The target was the ethyl tert-butyl ether degradation protein EthD, from Pseudomonadota.

Target sequence: MFKIMIFARRKAGLSREELMSIYEEEHIALTNDLVAQEKLPPMVDYRRNYIDHDSAMNVGAIDFDVVTEVWFEDQAGFEANRRGLSDPQVAQLVGEDMAKFLDLTDIRYVVVDERRGGGEAP

Starting nanobody, numbered sequentially along the chain: EVQLVESGGGLVQPGGSLRLSCAASGFTSSIFFMSWVRQAPGKGLEWIGRITFLGNTKYNPSLQSLVTISRDNSKNTLYLQMNSLRAEDTATYYCAQEAPIYGDFDYWGQGTTVTVSS

Modelled complex:
């Protein structure tokens, strides 16, 4: 299992509800279409975690609105996703769609080592 | 057909200035992060800087006083303005499209050659 986390801020002027609506309804549909057309590889799992800023305690300001988690079977699956997004036509479709709801100047990603409840690797 | 075509290279004297162009066709370059990269003869690739779809720029710190990146969305074209050129700036200059999320540079133009010589 190979996992990444993507941190993003919503487009200026959007509410949290508008961010969630566009991401869940439009962007997920686009992603599913690209996978169905074999322009992107399938993901093992794909989760969006929308930050509830009012729940933050004992911390400074949180500077992102959503953490997206993506799982691939292995590193080769991740590299195939990177290659798919580098295709100019795919990149245009995905970039145009992301621009509707995300601040594209402030997207960060990391590879993570995930551990589950008993400390086991997934 | 997607294409990136660099132009405006040539011979320039030390201390001179030059403006390079990168014409994009087959896609709308204004929604991507676009970069300029160069390769001197016998050397590796050196990143010059990038411009976002909002027009914000970021530069290689070693070059930031010498270069300016801009774009003209009505012409789907990027520009690289270079000033105070030195012999070490002799290179082939490329523009590249950055992929969303990961920032990969998998799609490039053929390059334009700048020679700085007396």

All structures and outcomes here were computed, so each verdict reflects a predicted interface and not a measured affinity.

The first round changed glutamine 97 to arginine and isoleucine 101 to leucine, both in the binder's CDR3 loop. The starting nanobody, which served as the working design, could not be placed reliably on the target, so its residues had no assignable contacts. Given these mutations, the binder was predicted to bind worse. Its placement stayed uncertain, leaving no structural explanation, and both were dropped.

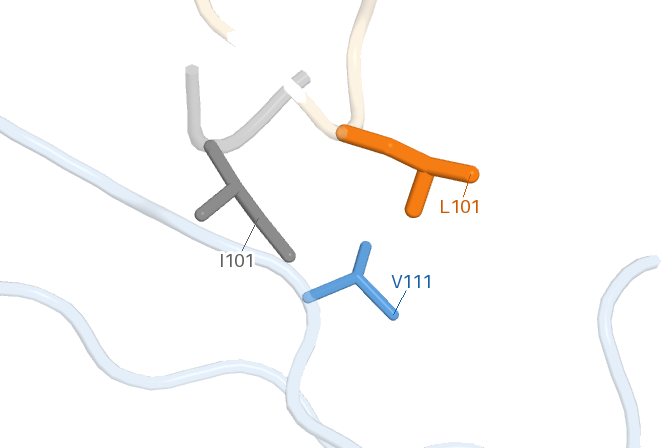
Isoleucine 101 to leucine near target Val111, with the old binder laid onto the new pose (old side chain gray, new one orange, target residues blue). These views use one predicted model apiece and draw its polar contacts as dashes; the description keeps to bonds found in a majority of the models.

Round two combined phenylalanine 53 to aspartate in CDR2 with alanine 99 to glycine in CDR3. In their presence, modelled binding appeared diminished. No dependable pose emerged. Trading an aromatic ring for a charge, or loosening the loop with glycine, might each have been costly.

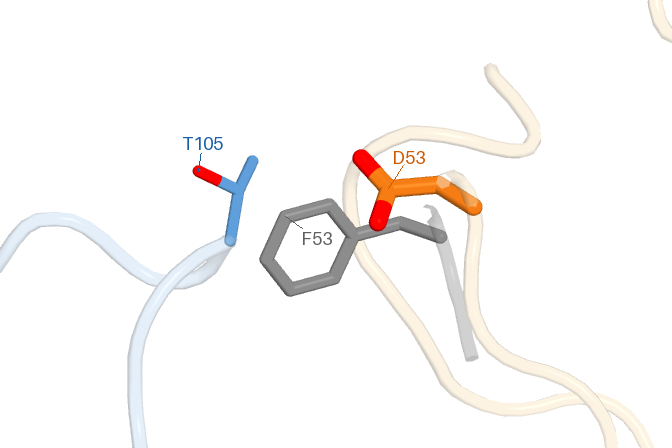
Phenylalanine 53 to aspartate near target Thr105, with the old binder laid onto the new pose.

Round three changed only tyrosine 102 to proline, in CDR3. In this variant, the binder's predicted hold on the target was weaker. Its contacts could not be assigned, but proline removes a large aromatic side chain and restricts the backbone, and either effect could have mattered.

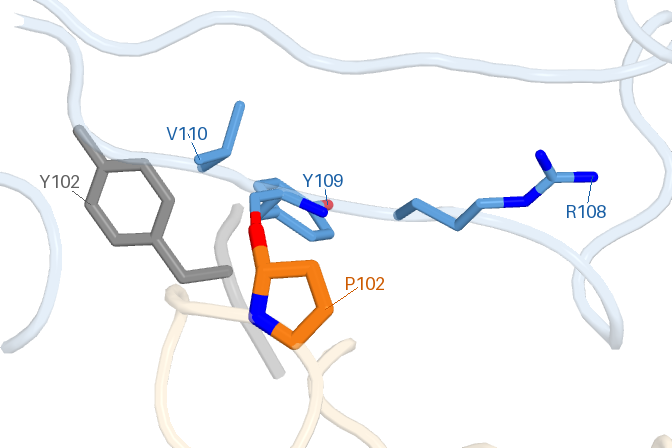
Tyrosine 102 to proline beside target Arg108, Tyr109 and Val110, with the old binder superposed on the new pose.

Round four paired proline 100 to histidine with tyrosine 102 to phenylalanine. For this CDR3 mutant, computed binding was diminished. The loop had given up both a rigid residue and a hydroxyl group, but without a trustworthy pose neither loss could be singled out.

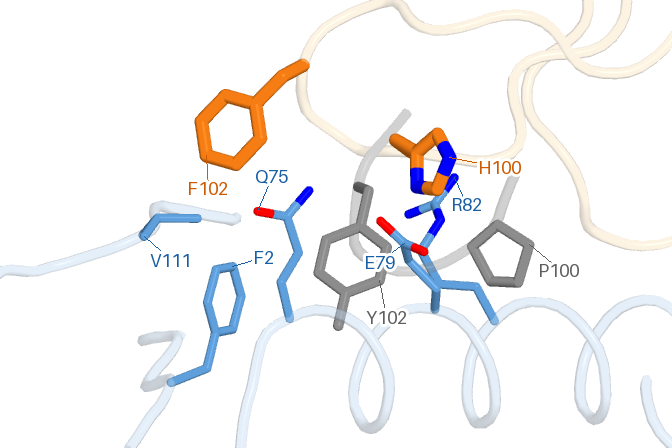
Proline 100 to histidine and tyrosine 102 to phenylalanine near target Phe2, Glu79 and Arg82, with the old binder on the new pose.

Round five tried phenylalanine 53 to proline with isoleucine 101 to leucine. Taken as a pair, they were expected to make binding less tight than in the working design. The binder again lacked a settled position, so contacts offered no reason.

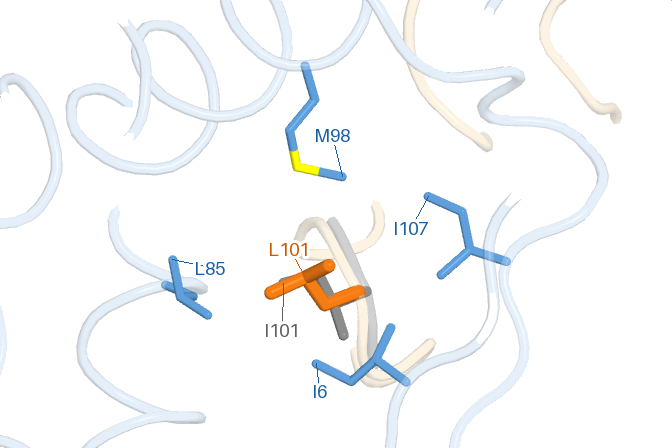
Isoleucine 101 to leucine among target Ile6, Leu85, Met98 and Ile107.

Round six joined phenylalanine 32 to tyrosine, in CDR1, with isoleucine 101 to leucine. Predicted affinity decreased relative to the working design, and the pose remained doubtful. Leu101 had now appeared in three unfavorable variants, though always with another mutation, so its own effect was unknown.

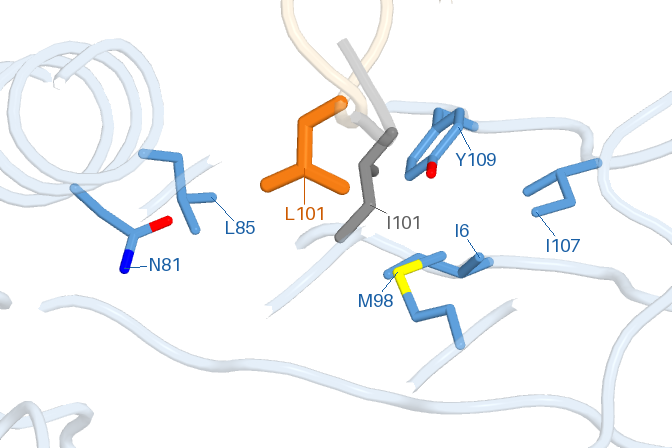
Isoleucine 101 to leucine with target Ile6, Asn81, Leu85, Met98, Ile107 and Tyr109.

Round seven changed phenylalanine 53 to leucine and proline 100 to tyrosine. With this pair, the binder was expected to bind the target worse. No reliable interface was available to show whether the smaller CDR2 side chain or the bulkier CDR3 one was responsible.

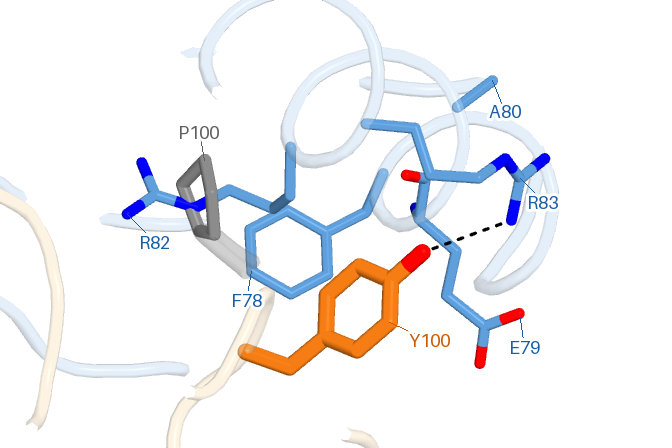
Proline 100 to tyrosine near target Phe78, Glu79, Arg82 and Arg83, with the old binder on the new pose.

Round eight tested tyrosine 102 to phenylalanine by itself. In its presence, predicted binding appeared reduced. The placement was still uncertain, but only the hydroxyl had been removed, which suggested that this group was useful. The starting sequence remained the working design.

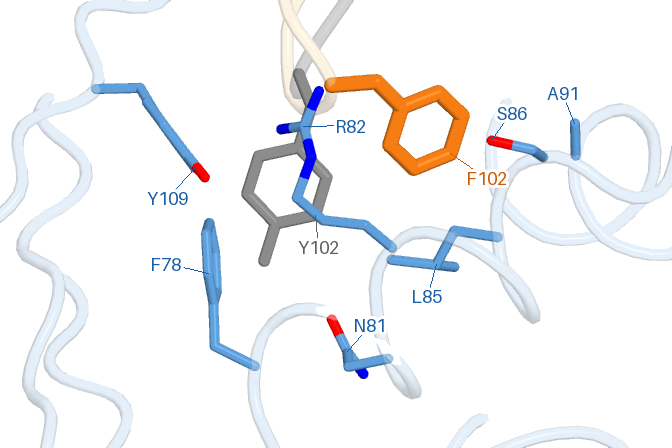
Tyrosine 102 to phenylalanine among target Phe78, Asn81, Arg82, Leu85 and Tyr109.

Round nine combined phenylalanine 53 to leucine with aspartate 106 to alanine, in CDR3. Neither old residue had known partners. In this variant, the modelled hold on the target was far stronger, and it became the working design.

The binder now had a well-defined pose. Its Ala106 rested against target Ser86, and its Leu53 grazed target Glu96. Binder Pro100, Ile101 and Tyr102 lay against a largely hydrophobic surface formed by helix and strand residues. Removing a carboxylate may have let CDR3 approach without the cost of stripping water from a charge, although the alanine was never tested alone.

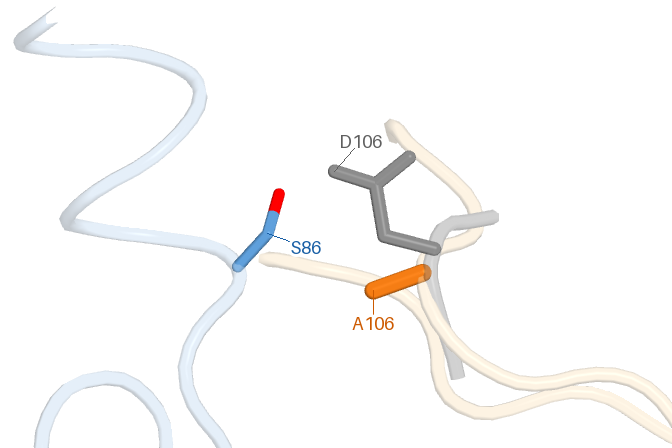
Aspartate 106 to alanine beside target Ser86.

Round ten changed phenylalanine 33 to tryptophan in CDR1 and threonine 52 to valine in CDR2. Phe33 had packed against Leu104 in a target loop, which Thr52 only brushed. For this mutant, predicted binding was greatly diminished, and it was set aside.

Trp33 hardly reached target Leu104, Val52 met target Thr105, and the pose shifted. Binder Ile31, Pro100 and Asp104 gained packing, while Phe27 and Phe32 lost contacts and Ser29 lost its hydrogen bond to target Gln92. The larger ring may have displaced the binder, though the valine could also have contributed.

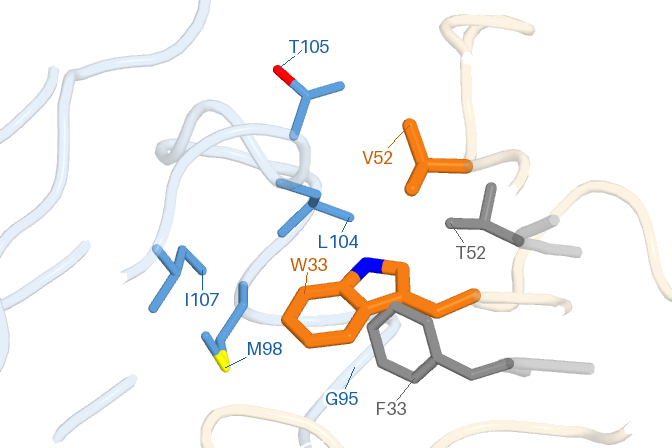
Phenylalanine 33 to tryptophan and threonine 52 to valine near target Gly95, Met98, Leu104 and Thr105.

Round eleven changed arginine 50 to lysine, proline 100 to alanine, tyrosine 102 to tryptophan and aspartate 104 to tyrosine. In CDR2, Arg50 had hydrogen-bonded to the backbone of target Leu104. In CDR3, Pro100 had lain against target Leu85, Ala91 and Val94, and Asp104 had formed a salt bridge with target Arg82. Tyr102 had nestled among target Ile4, Phe78, Asn81, Arg82, Leu85 and Tyr109, with a hydrogen bond to Asn81.

Computed affinity fell far below that of the working design, and the pose was no longer reliable. Losing the charge pair and enlarging an already well-surrounded ring were both plausible causes.

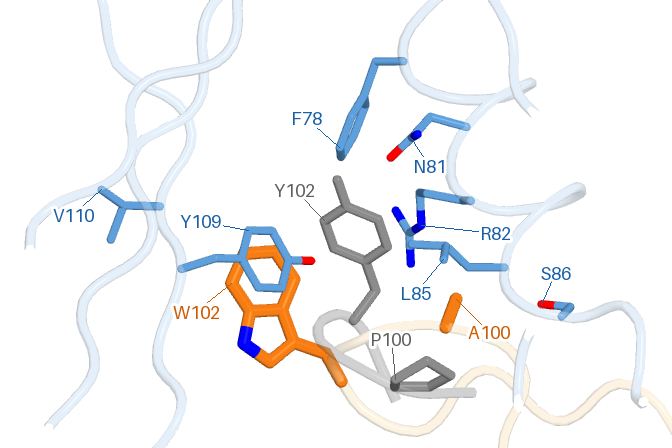
Tyrosine 102 to tryptophan and proline 100 to alanine near target Phe78, Asn81, Arg82 and Leu85, with the variant on the earlier pose.

Round twelve paired isoleucine 101 to asparagine with tyrosine 107 to tryptophan, both in CDR3. Ile101 had touched Ile6 on a target strand and Met98 on a target helix, while Tyr107 had leaned on target Pro88. Given these mutations, the binder was predicted to bind far worse. It could no longer be placed with confidence. A polar amide would probably sit poorly between two hydrophobic side chains, but the tryptophan's share could not be separated.

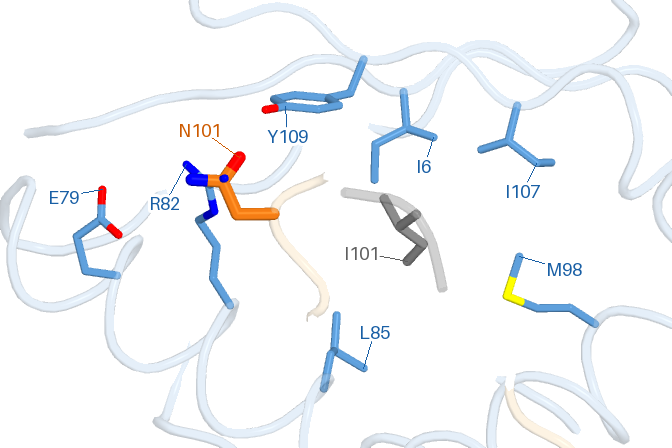
Isoleucine 101 to asparagine near target Ile6, Leu85 and Met98, with the variant on the earlier pose.

Round thirteen changed serine 30 to threonine in CDR1, where the serine had made a backbone hydrogen bond to target Gln92. With threonine present, modelled binding appeared sharply diminished. The hydrogen bond persisted, so the contacts did not explain why one added methyl group cost so much. Serine was kept.

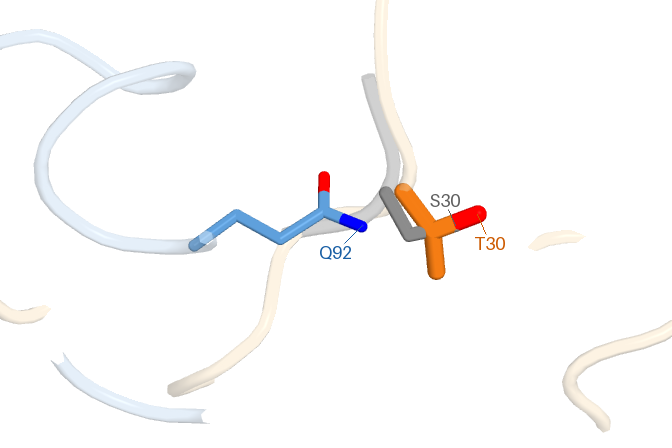
Serine 30 to threonine beside target Gln92.

Round fourteen changed leucine 53 to isoleucine, leucine 54 to methionine, proline 100 to glutamate and tyrosine 107 to leucine. The two CDR2 leucines had lightly touched target Glu96 and Ala99, respectively. Pro100 had sat against target Leu85, Ala91 and Val94, and Tyr107 against target Pro88. In this variant, the predicted hold was far weaker, and no credible pose remained. A carboxylate facing a nonpolar patch seemed the likeliest problem, though any of the four mutations could have contributed.

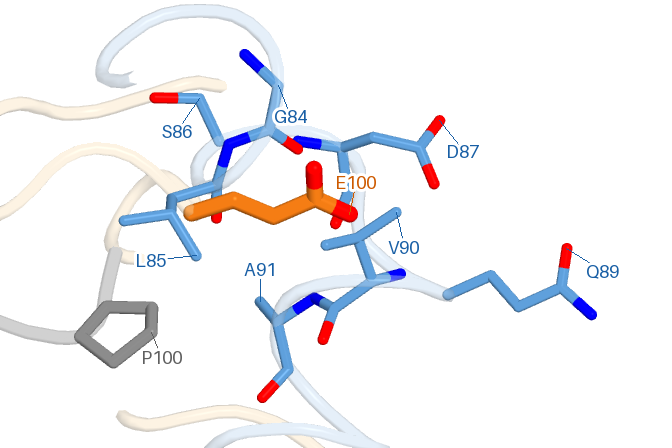
Proline 100 to glutamate near target Leu85, Ser86, Asp87 and Ala91, with the variant on the earlier pose.

Round fifteen changed phenylalanine 105 to isoleucine, at a CDR3 position with no consistent target contact. For this mutant, computed binding was roughly preserved, and the working design stayed as it was.

Ile105 just reached target Ser86, and binder Gln97 gained a hydrogen bond to the backbone of target Pro88. Meanwhile, binder Phe27 and Tyr102 lost their packing against target Pro88 and Asn81, respectively. These gains and losses may have cancelled.

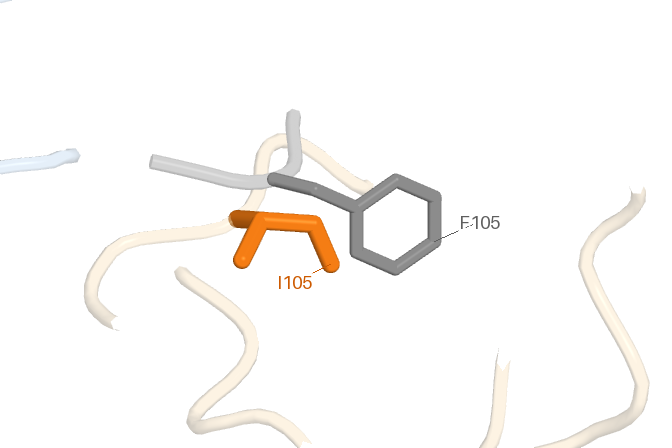
Phenylalanine 105 to isoleucine, with no target residue close enough to be drawn.

Round sixteen combined lysine 58 to threonine, in CDR2, with tyrosine 102 to glutamine. Lys58 had lain against target Thr105 and hydrogen-bonded to its backbone, while Tyr102 had occupied its site around target Phe78, Asn81 and Tyr109. Taken together, the mutations were expected to make binding far less tight than in the working design. The pose became uncertain. Glutamine can form hydrogen bonds but probably could not replace the ring's broad packing, and the lysine's contacts may also have been missed.

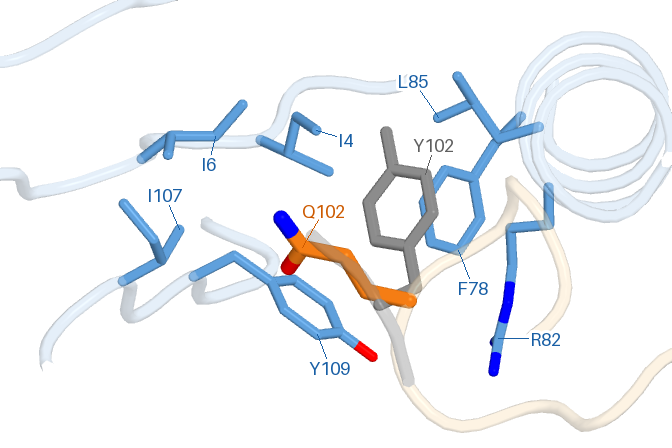
Tyrosine 102 to glutamine near target Ile4, Phe78, Arg82, Leu85 and Tyr109, with the variant on the earlier pose.

Round seventeen changed phenylalanine 33 to leucine, threonine 52 to serine, leucine 54 to aspartate and phenylalanine 105 to isoleucine. Phe33 had pressed on target Leu104, Thr52 and Leu54 had skimmed target Leu104 and Ala99, and Phe105 had lacked a steady partner. Predicted affinity increased, and all four mutations entered the working design.

Leu33 kept the packing against target Leu104, while Ser52, Asp54 and Ile105 made glancing contacts with target Thr105, Lys11 and Ser86, respectively. Binder Arg50 moved its hydrogen bond from the backbone of target Leu104 to that of Thr105 and packed there too, and binder Lys58 gained a salt bridge with target Asp106. Binder Phe27 and Ala99 lost packing against target Pro88 and Ser86. A better fit of CDR2 to the target loop may have explained the gain. No single mutation could be credited, although Ile105 alone had been about neutral.

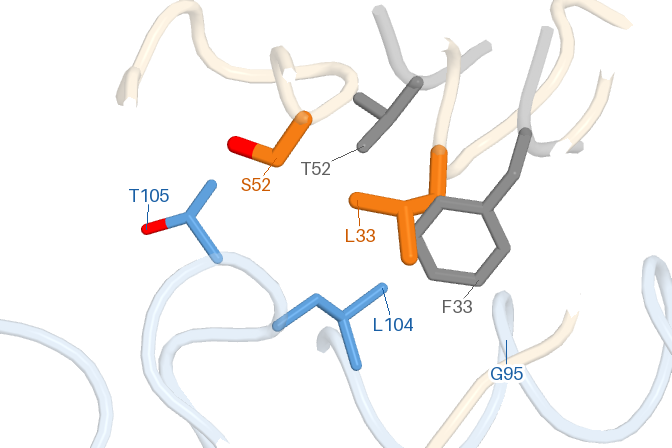
Phenylalanine 33 to leucine and threonine 52 to serine near target Gly95, Leu104 and Thr105.

Round eighteen changed serine 29 to phenylalanine in CDR1, where the serine had hydrogen-bonded to target Gln92. Given this mutation, the binder was predicted to bind better, and it was carried forward.

Phe29 itself made no lasting target contact. Its neighbor Thr28, however, gained hydrogen bonds to target Gln92 and Glu96, including a backbone bond to Gln92. Binder Ser30 and Arg50 lost their hydrogen bonds to target Gln92 and Thr105, and Phe32 lost its packing against target Glu96. The benefit was probably indirect, with the ring reshaping CDR1 so that Thr28 faced the target helix.

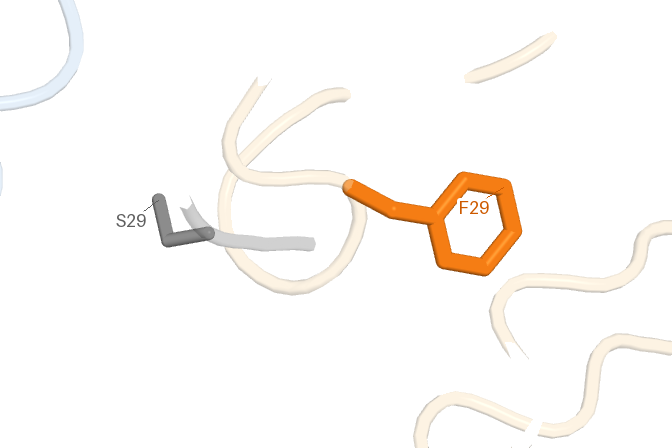
Serine 29 to phenylalanine, with the old binder laid onto the new pose and no target residue close enough to be drawn.

This variant was the best overall, with a confidently modelled interface and far better predicted binding than the start. It carried serine 29 to phenylalanine, phenylalanine 33 to leucine, threonine 52 to serine, phenylalanine 53 to leucine, leucine 54 to aspartate, phenylalanine 105 to isoleucine and aspartate 106 to alanine.

Final sequence: EVQLVESGGGLVQPGGSLRLSCAASGFTFSIFLMSWVRQAPGKGLEWIGRISLDGNTKYNPSLQSLVTISRDNSKNTLYLQMNSLRAEDTATYYCAQEAPIYGDIAYWGQGTTVTVSS

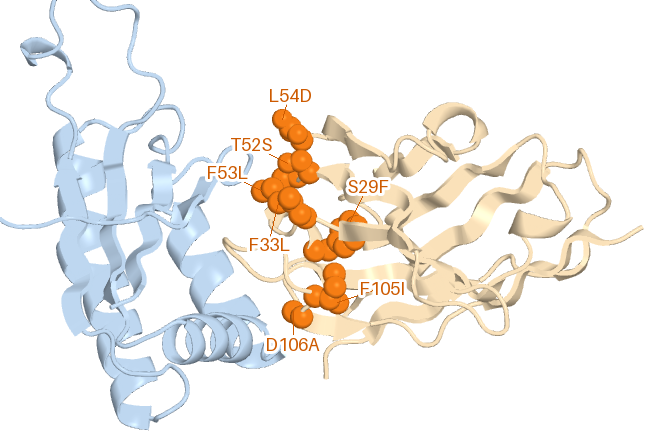
The whole final complex, with the target pale blue, the binder pale orange and the side chains that differ from the start as orange spheres.

The predictions favored a binder whose CDR3 covered the target's hydrophobic helix and strand surface. That meant a compact proline at 100 against target Ala91 and Val94, and a branched nonpolar isoleucine at 101 against target Ile6 and Met98. Tyrosine at 102 offered a ring to target Ile4, Phe78, Arg82, Leu85 and Tyr109, and a hydrogen bond to Asn81. Beside these, the binder's small Ala99 met target Ser86 and its acidic Asp104 paired with target Arg82.

In CDR1, the favored arrangement was a hydrogen-bonding Thr28 facing target Gln92 and Glu96, with nonpolar Ile31 and Phe32 along the helix around target Gly95 and Phe29 apparently in support. In CDR2, Leu53 covered target Leu104 and Thr105, and Asp54 also rested on Thr105.

The predictions disfavored every variant that replaced binder Pro100, Ile101 or Tyr102, although only the tyrosine was tested alone. They also argued against threonine at 30 and, less directly, against tryptophan at 33 or aspartate at 106.